The target is a glycosyltransferase family A protein from Clostridium, possibly just one domain of it: MNYIEKALVSFICWNRAGLNARNLNALLKSTDDFELYIIDSNSSDDTWEFIKTLNDKRIKEIKKFDLNRGCAYAINYIMSKRKSNFFSFR

The starting binder is a 118-residue nanobody: EVQLVESGGGLVQAGGSLRLSCAASGSNFEDSALRWYRQAPGKQRELVASILNEHTINYVDSVKGRFTISRDNAENTLYLQMNSLKPEDTAVYYCWDFDPNNGGKKYWGQGTQVTVSS

Structure prediction before any mutation:
């Protein structure tokens, strides 16, 4: 039995709302099929406002942490949810 | 600077349709995240619909199936097609543009009145 594993994409962000918006727009336009986790590490700019309304069937979770716990924590959170052939860091 | 001008509001009977337009002037429309908000008398401004691109579109539950958001990047215009209108859709409708350049900037239109009579 052959499986085609979906790429796992993690988008981990802290502030830089403009950059986050540009990168997510590019990702959601250009990619075929993947599983996307979007983590906001407690941004204080408009990052959360932008990402919280995103709706795409490839988005598995949009999560805002109540503290900025760093990138390693966010990755470990995502790893506890899924195993994948692909990572993305912010 | 981005300027946003809404049009297409008016008075319509329940069950009717309206098409709102938001003309943008300035830069980088195709890179912007765009939204429609509305504010009914005595209520907080609320999200109605959002569009990032043709594949990334969101609606609040109360308008799903009745409203369609779209964008025309060649004309720098955001649209909201509103069908099967109800009296509870009565509000001032605002265009919202999030320009991702220079750290990201938000812009609001001045609003257009939609009144749905029963």

Numbering is sequential along each chain, not by an antibody scheme. The site on the target combines a helical stretch from Ala17 to Lys29, carrying basic Arg22 and Lys29, with a helix and flanking loops from Asp46 to Asp56, where Phe50 sits among acidic and polar neighbours. Every structure and outcome here is a computed prediction, not a laboratory measurement. Each variant is built on the template, the best design so far.

## T56P+G104L

Binder Thr56 in CDR2 grazes target Leu28 and the Leu54–Asp56 loop, while Gly104 in CDR3 brushes target Gly18. T56P+G104L is predicted to weaken binding sharply, leaving no reliable pose. Adding proline and removing glycine both restrict the backbone, so either might distort its loop.

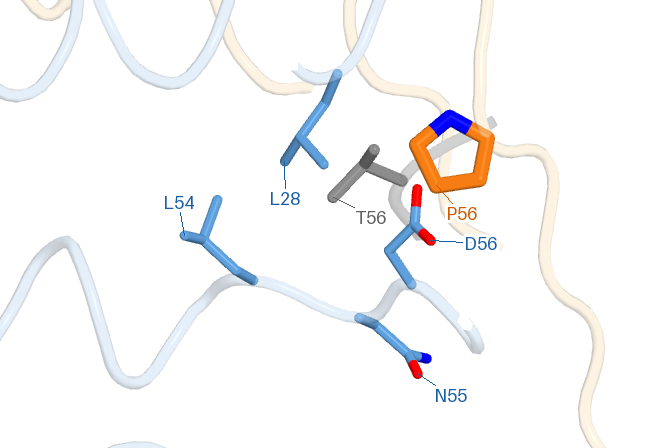
T56P beside target Leu28, Leu54, Asn55 and Asp56, with the old side chain gray, the new one orange and target residues blue. Only one of the repeated predictions is pictured each time, with dashes for its possible hydrogen bonds; a bond that most other predictions lack is treated as absent in the text.

## F98L+G103S+G104R

In CDR3, Phe98 lies against target Ala17, Gly18, Ala21 and Phe50, and both binder glycines skim that patch. Under this variant, the modelled interaction is strongly disfavoured. No dependable pose emerges; leucine may underfill the ring's space, or the added side chains may crowd the helix.

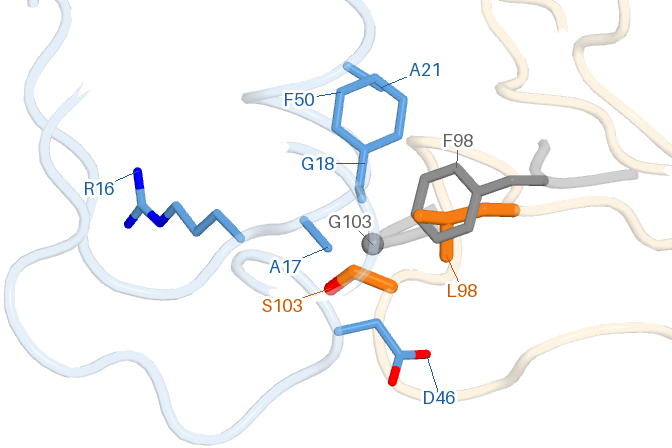
F98L and G103S near target Ala17, Gly18, Ala21 and Phe50.

## L52M+N58V

In CDR2, Leu52 rests on target Asn25 and Phe50, while Asn58 hydrogen-bonds to the target's Thr53 backbone and touches its Asn55. This variant's predicted affinity is far lower than the template's. Its placement is uncertain, but valine cannot make that side-chain hydrogen bond, and flexible methionine may fit less snugly.

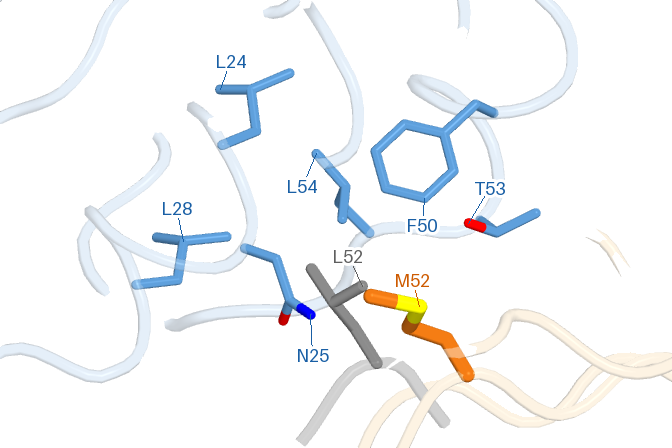
L52M among target Asn25, Leu28, Phe50 and Leu54.

## L52F+G104E+K106R

Alongside binder Leu52 and Gly104, this changes CDR3's Lys106, which salt-bridges target Asp46. When you put these edits in, computed affinity falls steeply and the pose becomes unreliable. Arginine keeps the charge, so a misfitting ring or the lost glycine seems likelier to blame, though neither is isolated.

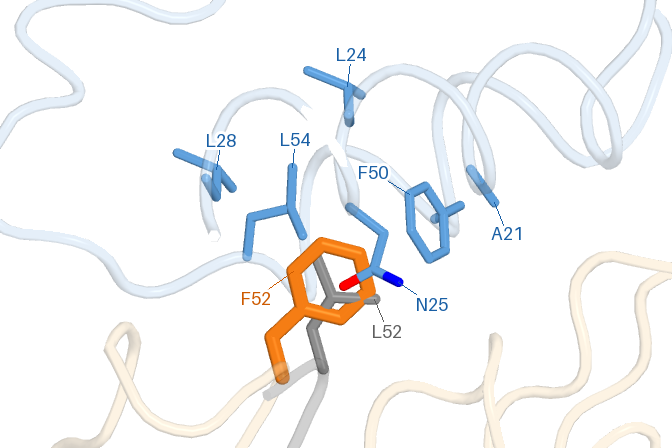
L52F among target Ala21, Asn25, Leu28 and Phe50.

## N53L+P100T

CDR2's Asn53 hydrogen-bonds to target Asn25 and leans on Lys29; CDR3's Pro100 meets target Gly18 and Arg22. This variant is one to drop, predicted to bind far worse. It has no trustworthy pose, perhaps because leucine forfeits the hydrogen bond while threonine loosens CDR3.

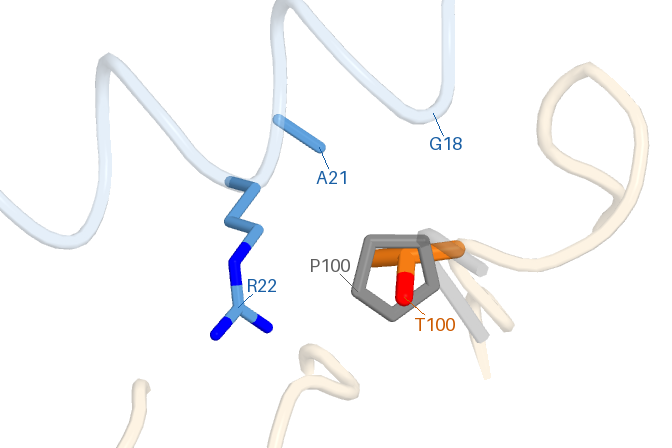
P100T beside target Gly18, Ala21 and Arg22.

## L52E+N53Q

Binder Leu52 and Asn53 both contact target Asn25, with the leucine also reaching Phe50. L52E+N53Q greatly weakens modelled binding. The binder cannot be placed with confidence, and burying a carboxylate beside an aromatic ring is a plausible cost.

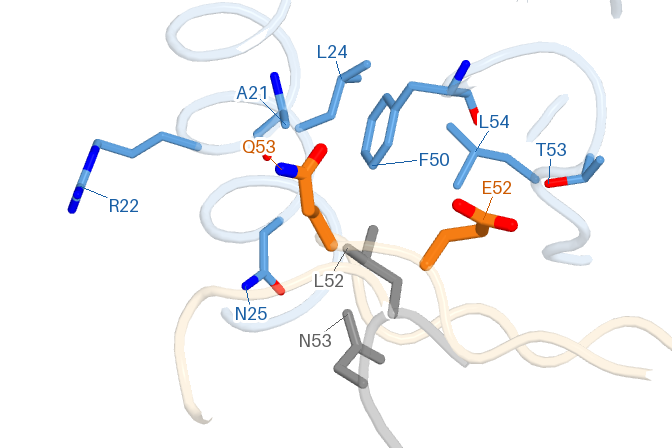
L52E and N53Q overlaid on the template's pose, near target Asn25, Phe50 and Leu54.

## A33Y+S50T+N101D

CDR1's Ala33 touches target Phe50, CDR2's Ser50 grazes target Thr53, and CDR3's Asn101 hydrogen-bonds to target Arg22. Under this variant, interaction is predicted to be favoured, and all three edits enter the template.

Binder Tyr33 covers target Ala21, Asn25, Phe50 and Leu54, hydrogen-bonding to the backbone of the first two. Binder Asp101 salt-bridges target Arg22, while Thr50 stays marginal. Elsewhere, binder Glu30 and Asp31 engage target Lys29, and binder Asn53 bonds to the target's Leu28 backbone. Fuller packing and charge pairing could both contribute.

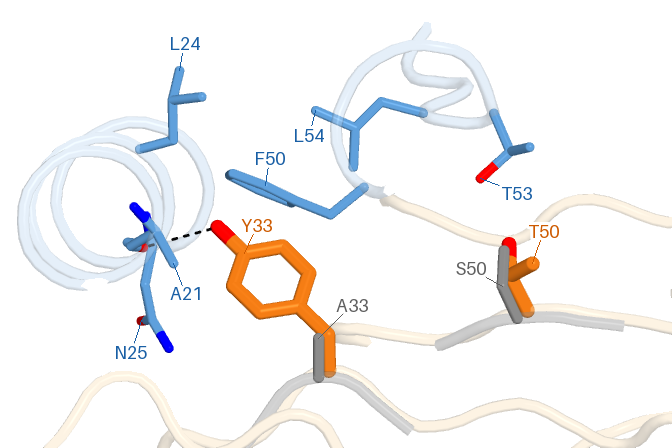
A33Y and S50T with target Ala21, Asn25, Phe50, Thr53 and Leu54.

## T56Y+I57D+D101Y

Binder Thr56 now hydrogen-bonds to target Asp56, its neighbour Ile57 holds target Asn55 through the backbone, and binder Asp101 pairs with target Arg22. The variant's computed affinity is much lower than the template's, with no settled pose. Removing the salt bridge may hurt, as may adding an acid near target Asp56.

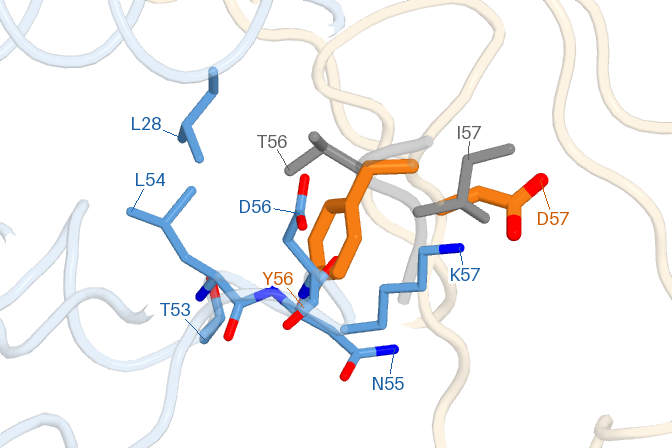
T56Y and I57D overlaid on the template's pose, near target Asn55, Asp56 and Lys57.

## Y33D+T56D

Binder Tyr33 spans both target helices, and binder Thr56 bonds to target Asp56. When you put aspartate at both positions, expected affinity plummets and no convincing pose remains. Probably one acid trades broad packing for a buried charge, while the other repels target Asp56.

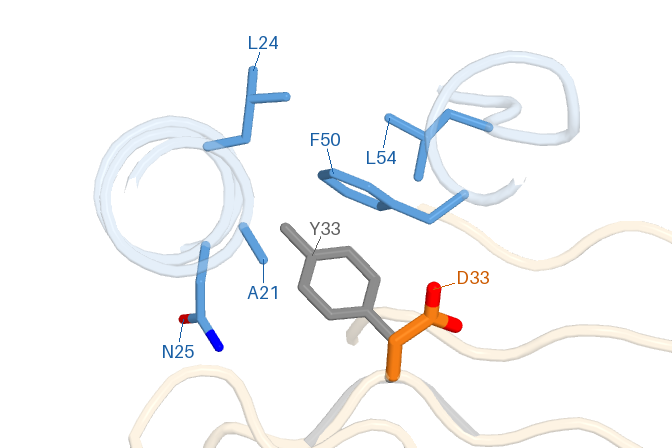
Y33D overlaid on the template's pose, among target Ala21, Asn25, Phe50 and Leu54.

## S32N+Y33T+D101Y

CDR1's Ser32 only brushes target Asn25, whereas binder Tyr33 covers target Phe50 and binder Asp101 pairs with target Arg22. This one is dropped, as its modelled binding is far worse. The pose is unresolved, but threonine's short reach and the missing charge are reasonable suspects.

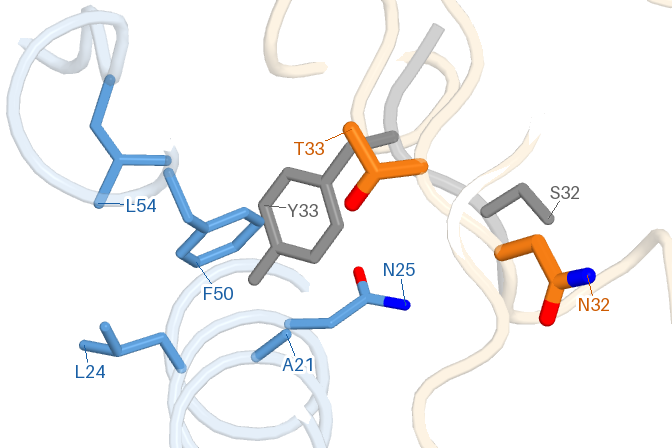
Y33T and S32N near target Ala21, Asn25 and Phe50.

## Y33Q+I57L

Binder Tyr33 bonds to the backbone of target Ala21 and Asn25 amid broad packing; binder Ile57 uses its main chain to hold target Asn55. Y33Q+I57L improves predicted binding and becomes the template.

Binder Gln33 rests on target Phe50 and hydrogen-bonds to its backbone, and Leu57 preserves the main-chain bonds. Binder Thr56 gains packing against target Asp56, though binder Arg35 loses its bond to target Phe50, and Pro100 its contact with target Ala21. These contacts don't readily explain the gain.

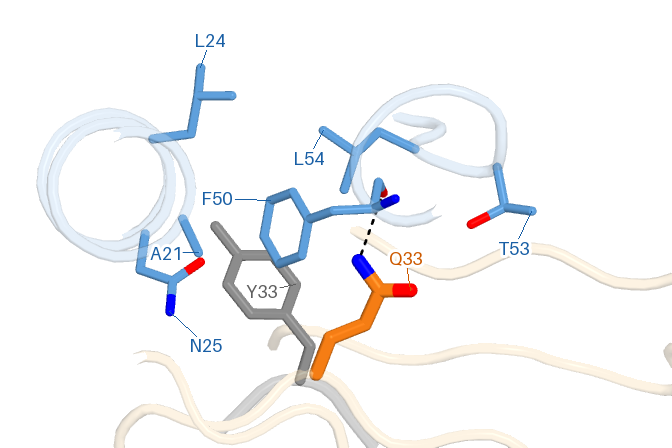
Y33Q among target Ala21, Asn25, Phe50 and Thr53.

## N28Y+N58L+D101L

CDR1's Asn28 scarcely reaches target Arg22, the partner of binder Asp101, while binder Asn58 bonds to the target's Thr53 backbone. Under this variant, the computed interaction is heavily disfavoured. No firm pose results, plausibly because the two leucines remove two polar anchors.

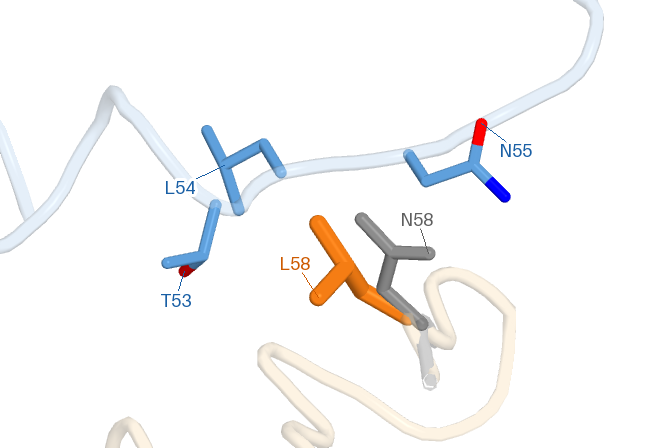
N58L overlaid on the template's pose, beside target Thr53, Leu54 and Asn55.

## N53L+G104A

Binder Asn53 now bonds to the target's Leu28 backbone, and binder Gly104 still skims target Gly18. Predicted affinity is far below the template's, and the placement is unreliable. Leucine cannot supply the hydrogen bond, and even a methyl group may disturb the glycine's loop.

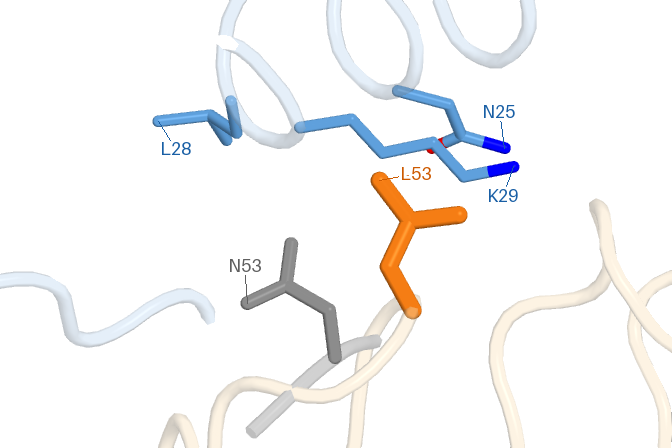
N53L overlaid on the template's pose, beside target Asn25, Leu28 and Lys29.

## D31H+T56S

CDR1's Asp31 salt-bridges target Arg22 and Lys29, while binder Thr56 both bonds to and presses against target Asp56. When you put in D31H+T56S, modelled affinity falls. Binder His31 retains only a backbone bond to target Asn25, Ser56 keeps its hydrogen bond without the packing, and binder Asn58 loses its bond to target Thr53. Both the lost charge and the lost methyl may matter.

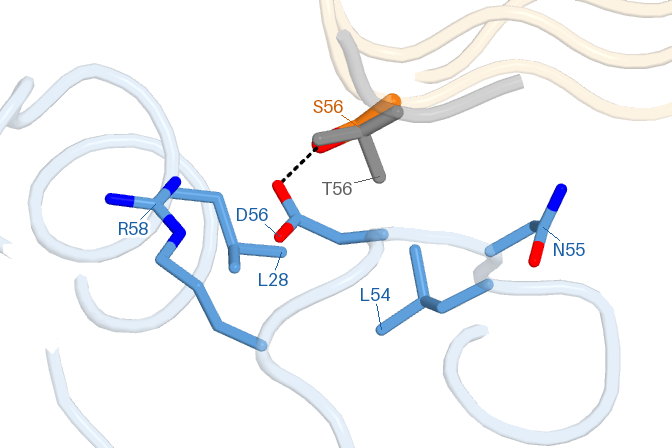
T56S near target Asn55, Asp56 and Arg58.

## D31T+F98Y

Binder Asp31 holds those same salt bridges, and binder Phe98 now nestles against target Ala17, Ala21, Asp46 and Phe50. The variant is one to discard, expected to bind much worse. With no credible pose, I can only infer that neutralizing the acid, or pushing a hydroxyl into that niche, is costly.

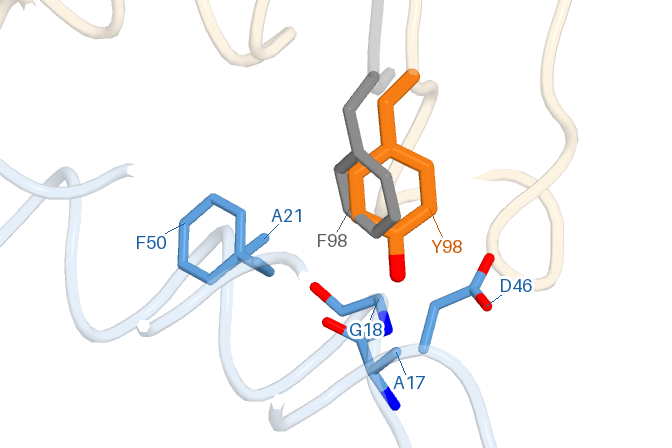
F98Y among target Ala17, Ala21, Asp46 and Phe50.

## T50S+P100F

Binder Thr50 hardly meets target Thr53, and binder Pro100 rests on target Arg22. This variant is a keeper, predicted to bind better, so both edits carry forward.

Binder Phe100 spreads across target Ala21, Arg22, Asn25 and Phe50, and the restored Ser50 hydrogen-bonds to target Thr53. Binder Asp31, Arg35 and Leu52 gain packing, although salt bridges to target Lys29 and Glu49 disappear, as does binder Phe98's contact with target Ala21. The broader cover and new hydrogen bond probably outweigh those losses.

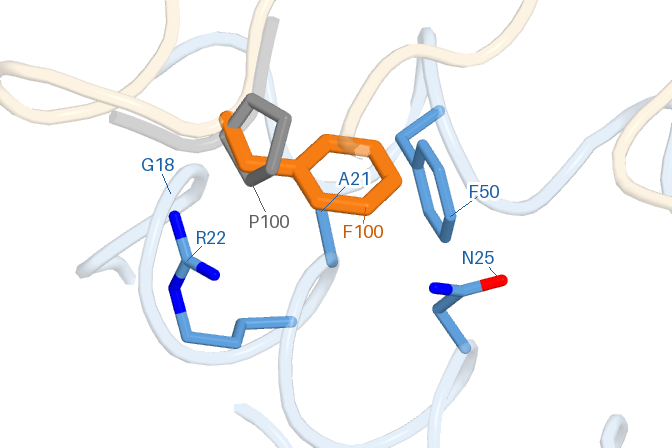
P100F with target Ala21, Arg22, Asn25 and Phe50.

## What the target wants

The best design carries A33Q+I57L+P100F+N101D, with a confidently modelled interface and far better predicted binding than the start: EVQLVESGGGLVQAGGSLRLSCAASGSNFEDSQLRWYRQAPGKQRELVASILNEHTLNYVDSVKGRFTISRDNAENTLYLQMNSLKPEDTAVYYCWDFDFDNGGKKYWGQGTQVTVSS

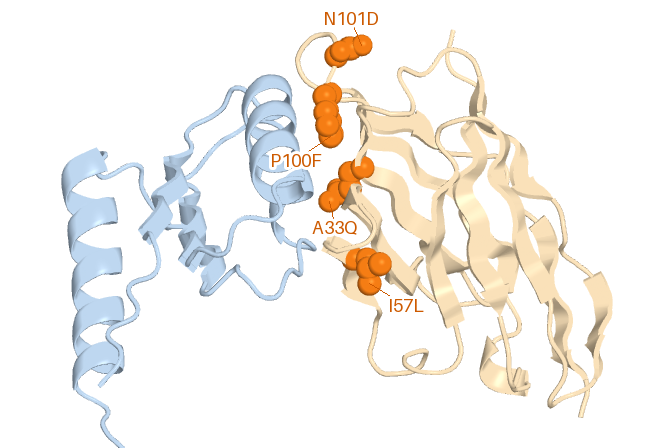
The final complex, with the target pale blue, the binder pale orange and side chains that differ from the start as orange spheres.

The predictions favour hydrophobic cover around target Phe50, supplied by binder Leu52, Phe98 and Phe100. Beside these, position 33 seems to suit a neutral side chain long enough to hydrogen-bond to the target's backbone, such as glutamine or tyrosine.

Around that core they favour complementary charges: binder Asp31 and Asp101 for target Arg22, binder Arg35 for target Glu49, and binder Lys106 for target Asp46. The target's Thr53–Asp56 loop takes hydrogen bonds from binder Ser50, Thr56, Asn58 and the Leu57 backbone.

They argue against acids at binder positions 33, 52, 56 or 57, aliphatic replacements for Asn53 or Asn58, removing the acids facing target Arg22, and altering binder Leu52, Thr56, Phe98 or Gly104. Because every variant combines edits, each of these single-position preferences remains an inference.